The target is a bacterial calcium-binding protein.

Target sequence: MGMLGKAELEAMIDEATVDAYNEDEQLTGLLTMLQENLDVPFTTAVLGVEVTVRGVDLTPGGQIVALCSRGSIRQSIEILELPLPTPAPEGAEWIDAYRHWAG

Starting nanobody, numbered sequentially along the chain: QVQLVESGGGMVQPGGSLRLSCAASGFTFRDYYMAWVRRAPGKGPEWVSTIGYMGYMTYYADSVKGRFTISRDNAKNTLYLQMNSLKPEDTALYYCARMKDGWAPYDDIDFFYWGQGTQVTVSS

The predicted pose of the binder on its target:
Amino acid sequence: MGMLGKAELEAMIDEATVDAYNEDEQLTGLLTMLQENLDVPFTTAVLGVEVTVRGVDLTPGGQIVALCSRGSIRQSIEILELPLPTPAPEGAEWIDAYRHWAG
Amino acid sequence: QVQLVESGGGMVQPGGSLRLSCAASGFTFRDYYMAWVRRAPGKGPEWVSTIGYMGYMTYYADSVKGRFTISRDNAKNTLYLQMNSLKPEDTALYYCARMKDGWAPYDDIDFFYWGQGTQVTVSS
């Protein structure tokens, strides 16, 4: 996973938002790219506790969230707040594109 | 208090269609993943379908893919299941369910609140 520049992230956003007419459609486009490209499941640590990320979704507040589990406990965490493991999962560059889009 | 009230069940011939509804109250409906679970005669609960917060994410058991469509209307606090191409093996009591902590895995059920169910009978 290399460092992506501004132009590269903007090109990814353009791809994700082709034919989008408003911010809600743009957000749905970015969600779709994450769902298609982010390799799940993967594990990461949140405050020293290992959790499994099993997918991504969009909340009514307009946030893309990681669908996290630890045993029987389930919690959605805003994906921009989620620490990523080393190495990052395949497709994690779409999180960077989303971060750039959200500003 | 949490309430889930299913309706829309009935008797239908094979190949027919039904639309189930679930009226939800007592919680902030849009903040939760919702599901349909069914129980055929003499069998335990079987997960049917799950829908995410805004309906962008939908999940289906293999046995119903392509025939059933889950949807929700967050303005009306209502969950739906459109059932097409019904088969005798779809005969069951269908329950609306709310997930713990807002989301759940695709094919695993651990539901906190179930409705009373609505009967669907598909007879040849």
């Amino acid at each position: 996973m290399g460092m992506l520049g501004k132009a590269e992230l903007e090109a990814m956003i353009d791809e994700a938002t082709v034919d989008a007419y408003n911010e809600d459609e743009q957000l749905t486009g970015l969600l779709t790219m994450l769902q298609e490209n982010l390799d799940v499941p993967f594990t990461t640590a949140v405050l020293g506790v290992e959790v499994t990320v099993r997918g991504v979704d969009l909340t009514p507040g307009g946030q893309i969230v990681a669908l996290c589990s630890r045993g029987s406990i389930r919690q959605s965490i805003e994906i921009l707040e989620l620490p990523l493991p080393t190495p990052a999962p395949e497709g994690a560059e779409w999180i960077d594109a989303y971060r750039h889009w959200a500003g | 208090q949490v309430q889930l009230v299913e309706s829309g069940g009935g008797m239908v011939q094979p190949g027919g269609s039904l639309r189930l509804s679930c009226a939800a109250s007592g919680f902030t409906f849009r903040d939760y993943y919702m599901a349909w679970v069914r129980r055929a005669p003499g069998k335990g609960p079987e997960w049917v379908s799950t829908i995410g917060y805004m309906g962008y994410m939908t999940y289906y058991a293999d046995s119903v893919k392509g025939r059933f469509t889950i949807s929700r209307d967050n303005a009306k606090n209502t969950l739906y299941l459109q059932m097409n191409s019904l088969k005798p093996e779809d005969t069951a009591l269908y329950y609306c369910a709310r997930m713990k902590d807002g989301w759940a895995p695709y094919d695993d059920i651990d539901f906190f609140y179930w409705g009373q169910g609505t009967q669907v009978t598909v007879s040849s």

All structures and binding outcomes here are computed predictions, and none has been measured.

## Mutant 1: Y53F/D101Y

Y53F/D101Y leaves predicted binding about the same, so the starting design remains the running best. In the binder's CDR2, F53 lacks the hydroxyl that hydrogen-bonds to target S76, but its ring still lies against target T59 and also meets D57. In CDR3, Y101 rests against target R74, which the aspartate only grazes. The added packing may offset the lost bond, or both changes may matter little.

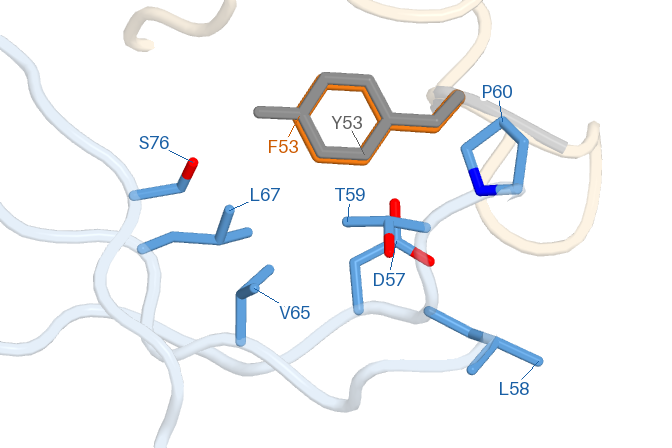
Y53F near target D57, T59 and S76, with the old side chain in gray, the new one in orange and target residues in blue. The close-ups each come from a single predicted structure, whose polar contacts are dashed; the text counts only contacts that most of the models share.

## Mutant 2: R30S/M57N

With R30S/M57N, the modelled interaction gets stronger, and both edits are carried forward. In CDR2, M57 simply rests against target Q35 and D57, whereas N57 hydrogen-bonds to both and to the backbone of target V56. Binder Y56 also gains a bond to target T28. In CDR1, S30 keeps the arginine's contact with target P60. An amide that both donates and accepts hydrogen bonds suits this polar patch, making M57N the likelier cause, although it is not tested alone.

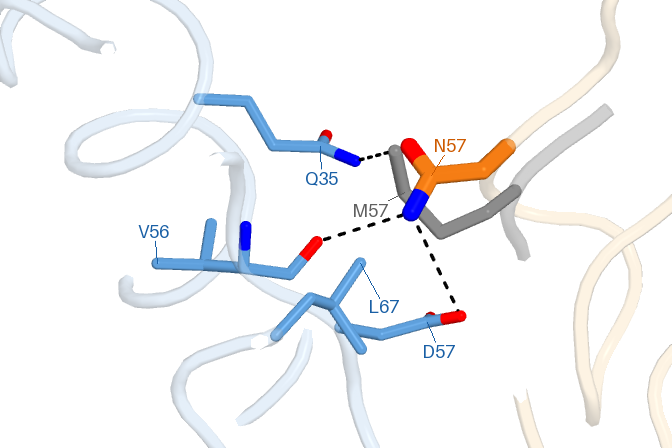
M57N beside target Q35, V56 and D57.

## Mutant 3: S30I/A104G

S30I/A104G makes no appreciable difference to predicted binding and is not kept. Binder I30 sits against target P60 as serine does, and CDR3 position 104 only brushes target R74 with or without its methyl group. Nearby, binder W103 loses its packing against target Q75. Extra hydrophobic bulk beside P60 appears to offer little.

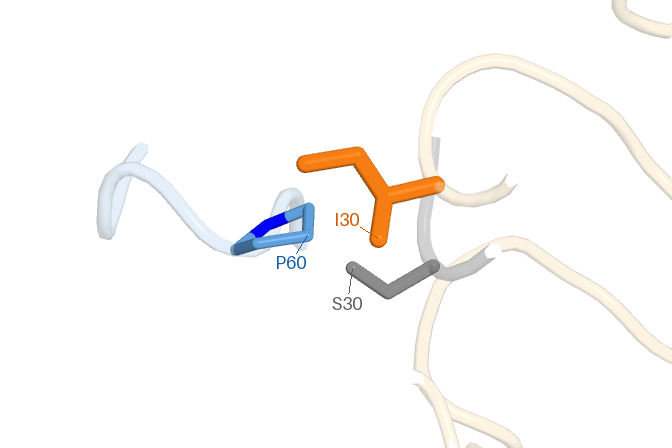
S30I next to target P60.

## Mutant 4: K100R/P105A

K100R/P105A is predicted to improve binding and becomes the running best. The contacts do not explain why. Neither lysine nor arginine at CDR3 position 100 engages the target steadily in this comparison, A105 largely gives up the proline's contact with target R74, and binder Y56 loses its hydrogen bond to target T28. Removing a proline might let the loop settle more favorably, but that is conjecture.

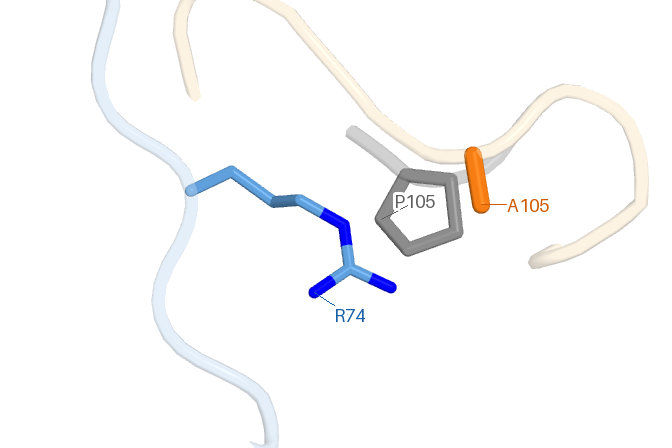
P105A next to target R74.

## Mutant 5: M54L/Y56E

The modelled interaction gets much weaker with M54L/Y56E, and the running best stands. In CDR2, the Y56 ring spans target T28 and L31 on a helix and L58 on a strand. E56 retains only L31, and binder N57 loses its hydrogen bond to target D57. Binder L54 keeps the methionine's contacts with target T59 and P60 and adds L58. The likelier problem is therefore the exchange of a broad ring for a carboxylate on a largely nonpolar surface.

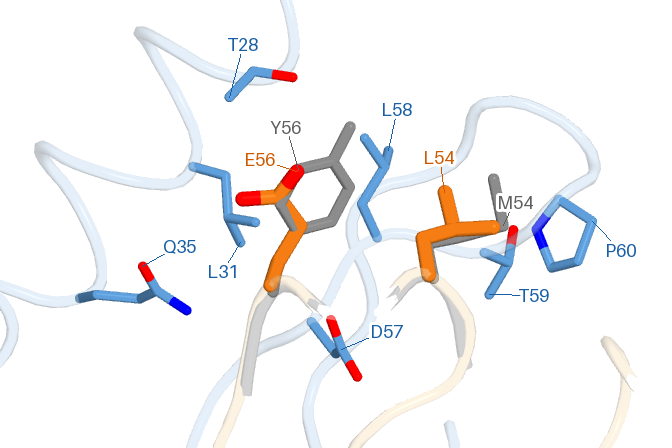
Y56E and M54L among target T28, L31, L58, T59 and P60.

## Mutant 6: Y56K/N57D

Y56K/N57D is predicted to impair binding severely and is dropped. The binder cannot be placed reliably, so its new contacts are unknown. Lysine removes the ring that covers target T28, L31 and L58. Aspartate keeps the shape of binder N57 but lacks its side-chain hydrogen-bond donor, and it would bring a negative charge up to target D57. Either change could contribute.

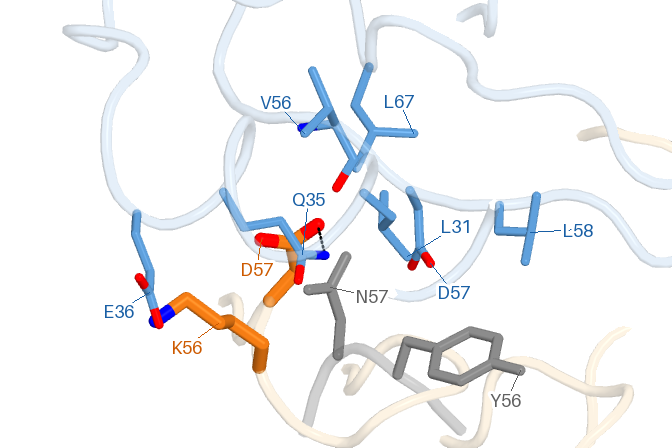
N57D and Y56K with target L31, Q35, V56, D57 and L58.

## Mutant 7: Y33W/N57V

For Y33W/N57V, predicted binding falls sharply, and neither edit is retained. In CDR1, W33 preserves the tyrosine's hydrogen bond to target D57 and packs against D57 and L67, while binder Y53 gains a backbone hydrogen bond with D57. Binder V57 still touches D57, but its nonpolar side chain cannot reproduce the asparagine's bonds to target Q35, V56 and D57. That loss plausibly outweighs the additions, though the bulkier tryptophan may carry its own cost.

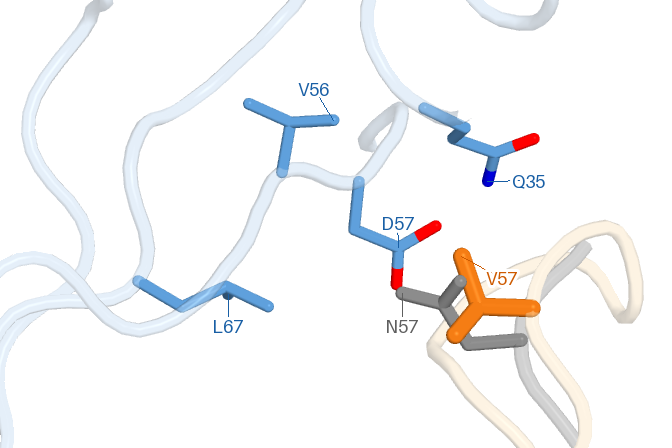
N57V beside target Q35, V56, D57 and L67.

## Mutant 8: Y33F/G52R

Y33F/G52R greatly weakens the modelled interaction and is set aside. No dependable bound arrangement emerges, leaving only the old contacts as a guide. Phenylalanine lacks the hydroxyl through which binder Y33 bonds to target D57. G52 in CDR2 lies just within reach of the same aspartate, and although arginine would complement its charge, there may be no room for such a long side chain.

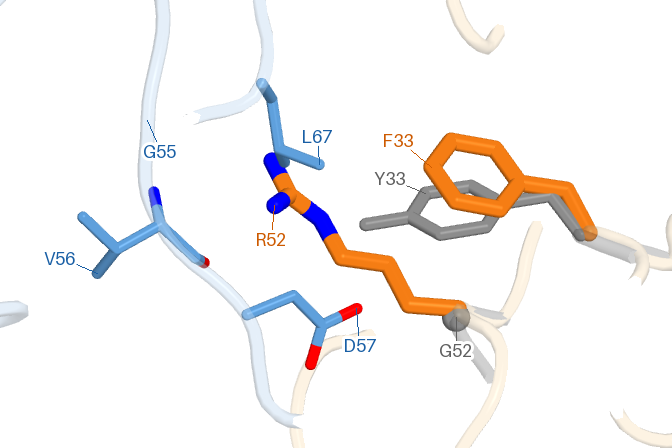
G52R and Y33F laid onto the running best's pose, near target V56, D57 and L67.

## Mutant 9: Y56K/D101T

Y56K/D101T is predicted to impair binding, so the running best is unchanged. Binder K56 reaches target L31 and L58, presumably through its aliphatic stem, but loses the tyrosine's contact with T28. In CDR3, D101 only skims target S72 and R74, and T101 skims R74 alone. Position 56 is the more probable source of the decline, since a flexible, charged chain is a poor substitute for a flat ring against leucines.

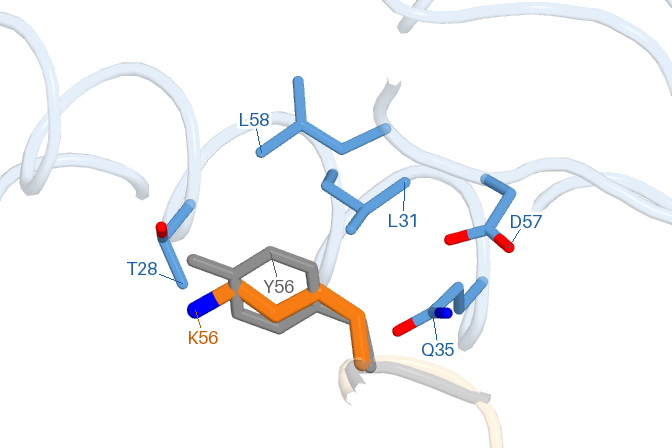
Y56K near target T28, L31 and L58.

## Mutant 10: N57K/W103N

With N57K/W103N, the modelled interaction gets far weaker, and both edits are discarded. The mutant's position on the target is uncertain. In the running best, W103 of CDR3 lies against target R54, L67, C68, R74 and Q75 and hydrogen-bonds to the backbone of C68 and Q75. Asparagine is probably too small to cover this stretch of strands. Lysine at binder position 57 could attract target D57, but is unlikely to match the short amide's bonding geometry.

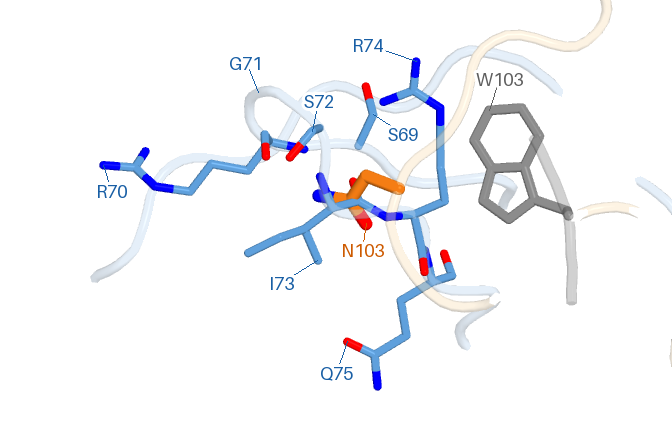
W103N laid onto the running best's pose, beside target residues S69 through Q75.

## Mutant 11: Y33I/W103Y

A large loss of predicted binding accompanies Y33I/W103Y, which is not carried forward. The prediction gives no trustworthy placement from which to read new contacts. Isoleucine at binder position 33 cannot supply the side-chain hydrogen bond to target D57. Tyrosine keeps position 103 aromatic, but it is smaller than tryptophan and presents its donor differently, so it may fit poorly around target C68 and Q75. The two effects cannot be separated.

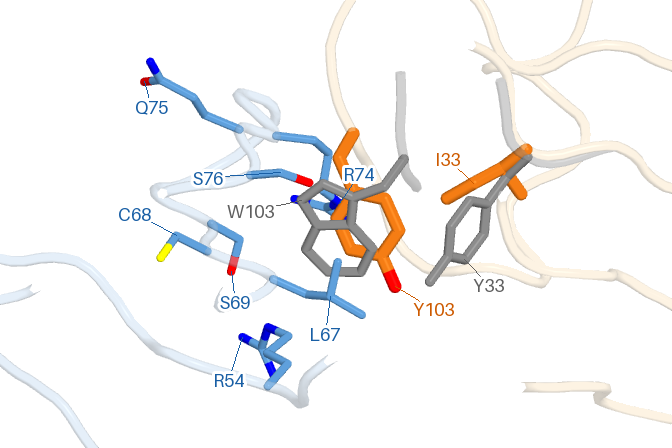
W103Y and Y33I laid onto the running best's pose, with target R54, L67, C68, R74 and Q75.

## Mutant 12: Y56F/M99A

Y56F/M99A strengthens the modelled interaction, and both edits join the running best. Binder F56 covers target T28, L31 and L58 just as tyrosine does, so the hydroxyl appears dispensable. CDR3 position 99 has no lasting contact with the target as either methionine or alanine. Elsewhere, binder Y33 gains packing against target D57 and L67. The smaller A99 might allow that ring to settle closer, but neither edit can be credited alone.

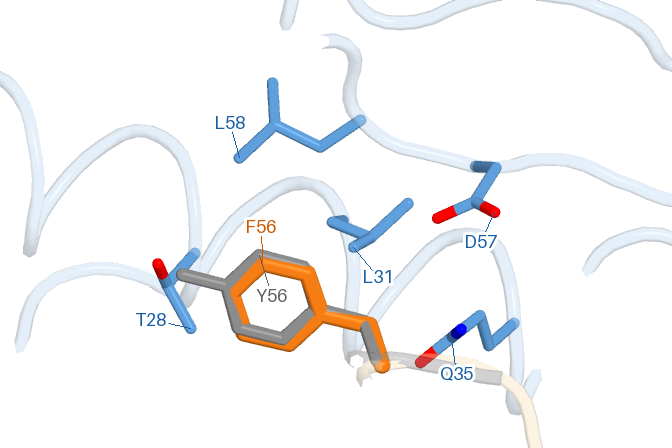
Y56F against target T28, L31 and L58.

## Mutant 13: N57G/Y106F

The modelled interaction gets weaker with N57G/Y106F, and the pair is left behind. Glycine at binder position 57 loses the hydrogen bonds to target Q35, D57 and the V56 backbone and makes no stable contact in their place. CDR3 position 106 does not engage the target consistently with either ring. The missing amide is thus the simplest explanation.

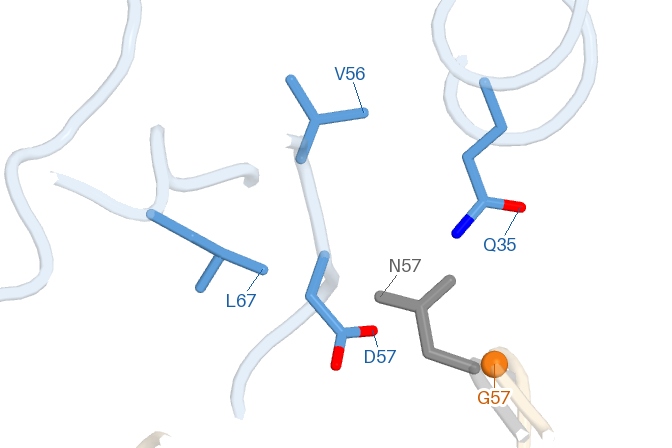
N57G beside target Q35, V56 and D57.

## Mutant 14: Y33W/Y53E

Y33W/Y53E is expected to impair binding greatly and is not adopted. The binder has no well-defined placement in the model. Before the edit, binder Y53 rests on target D57 and T59 and bonds to S76, so glutamate would remove a packing ring and put like charges close together. W33 can contact target D57 and L67 as Y33 does, as mutant 7 shows, but both mutants containing it fare badly, so it may share responsibility.

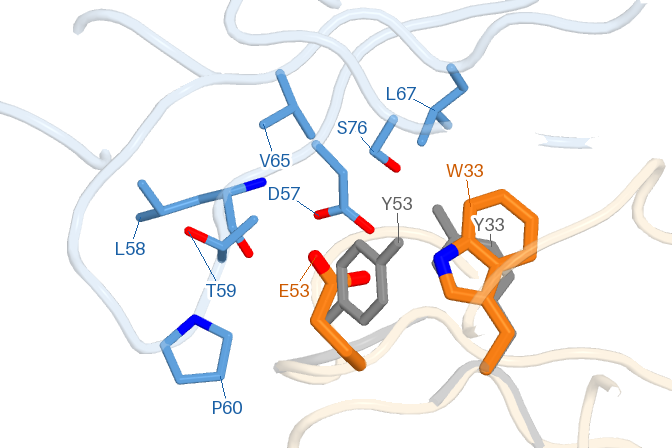
Y53E and Y33W laid onto the running best's pose, near target D57, T59, L67 and S76.

## Mutant 15: S30T/Y53S

S30T/Y53S makes the computed interaction much weaker, leaving the running best in place. Binder T30, like S30, only grazes target P60. Binder S53 loses the tyrosine's contacts with target T59 and S76 and scarcely reaches D57. The disruption spreads, as binder Y33 stops packing against target D57 and L67 and binder N57 loses its bond to D57. Because phenylalanine is tolerated in mutant 1, the ring at position 53 seems more important than the hydroxyl.

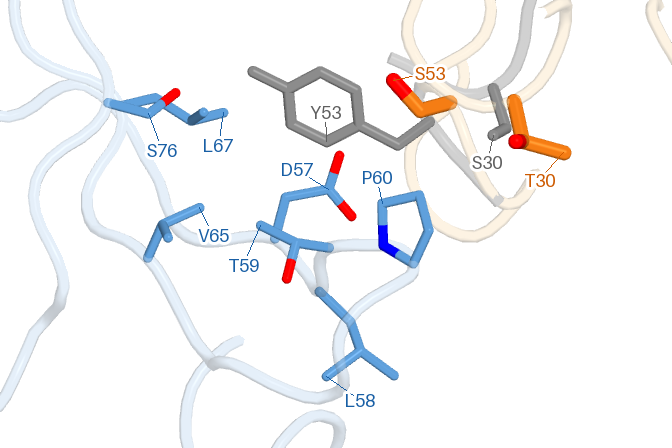
Y53S and S30T with target D57, T59, P60 and S76.

## Mutant 16: F56Y/R100L

Predicted binding holds about level with F56Y/R100L, and the running best is retained. Binder Y56 meets the same target residues as phenylalanine, namely T28, L31 and L58. Binder L100 gives up a hydrogen bond that R100 makes to the backbone of target S72 in the running best. Unless the edits cancel each other, neither that bond nor the hydroxyl at position 56 counts for much, which hints that M99A contributes in mutant 12.

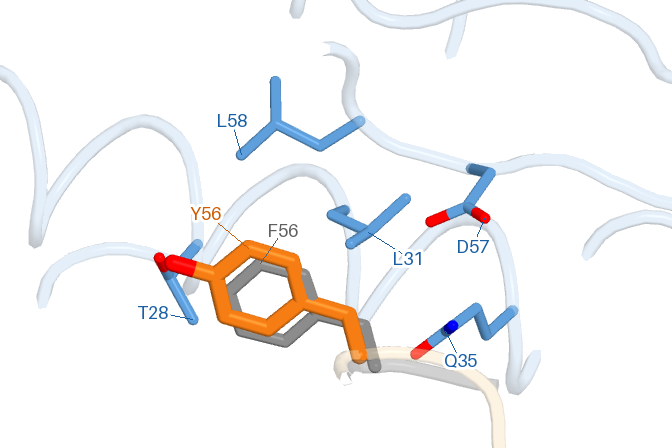
F56Y against target T28, L31 and L58.

## Mutant 17: S30F/G52D

S30F/G52D is predicted to impair binding heavily, and neither edit is kept. The complex is too uncertain to show new contacts. Binder S30 makes only glancing contact with target P60, and the position accepts isoleucine in mutant 3, although phenylalanine is larger. Aspartate at binder position 52 could both crowd and repel target D57. Since the mutant with arginine there also fares badly, lack of space would explain both cases better than charge alone.

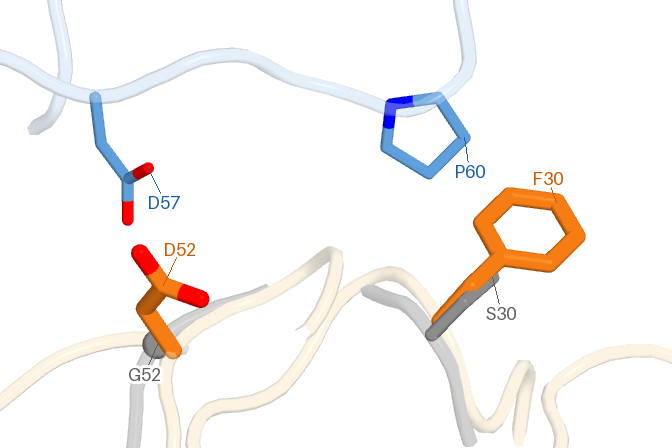
G52D and S30F laid onto the running best's pose, near target D57 and P60.

## The final design and the target's preferences

The best design overall is mutant 12, which carries R30S/Y56F/M57N/M99A/K100R/P105A relative to the start. Its predicted binding is far stronger than that of the starting design, and its interface is modelled with confidence.

Final sequence: QVQLVESGGGMVQPGGSLRLSCAASGFTFSDYYMAWVRRAPGKGPEWVSTIGYMGFNTYYADSVKGRFTISRDNAKNTLYLQMNSLKPEDTALYYCARARDGWAAYDDIDFFYWGQGTQVTVSS

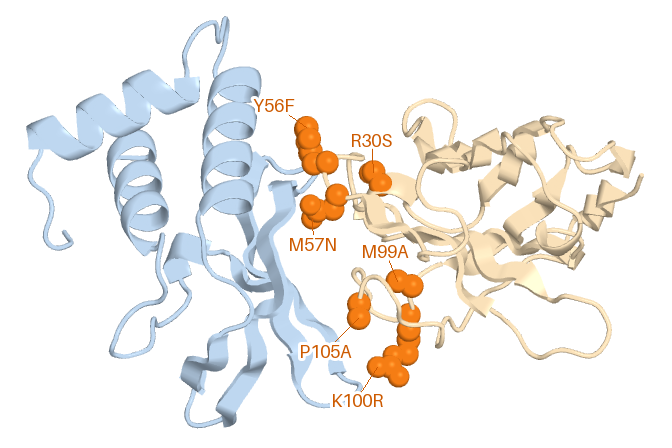
The final complex, with the target in pale blue, the binder in pale orange and side chains that differ from the start as orange spheres.

The predictions favor a binder that surrounds target D57 with neutral hydrogen-bonding groups and aromatic rings, although paired edits make each single-position preference an inference. Binder position 33 suits tyrosine, which bonds to target D57 and lies against L67. Position 53 suits tyrosine or phenylalanine over target D57 and T59, and position 57 suits asparagine, which links target Q35, D57 and the V56 backbone. Position 52 appears best left as glycine.

Around this polar center, the models favor broad packing: phenylalanine or tyrosine at binder position 56 across target T28, L31 and L58, and tryptophan at 103 along the strands bearing target R54, L67, C68, R74 and Q75. Binder M54 adds nonpolar contact with target T59 and P60. Target R74 meets binder D101 and forms a salt bridge with binder D108, whose importance is untested. Binder positions 30, 100, 101 and 104 tolerate some variation, and alanines at 99 and 105 accompany predicted gains without a clear direct contact.

The predictions argue against charged residues at binder positions 52, 53, 56 and 57, even positive ones that seem to complement target D57. They also disfavor removing the ring at 53, giving up the amide at 57, and replacing Y33 or W103.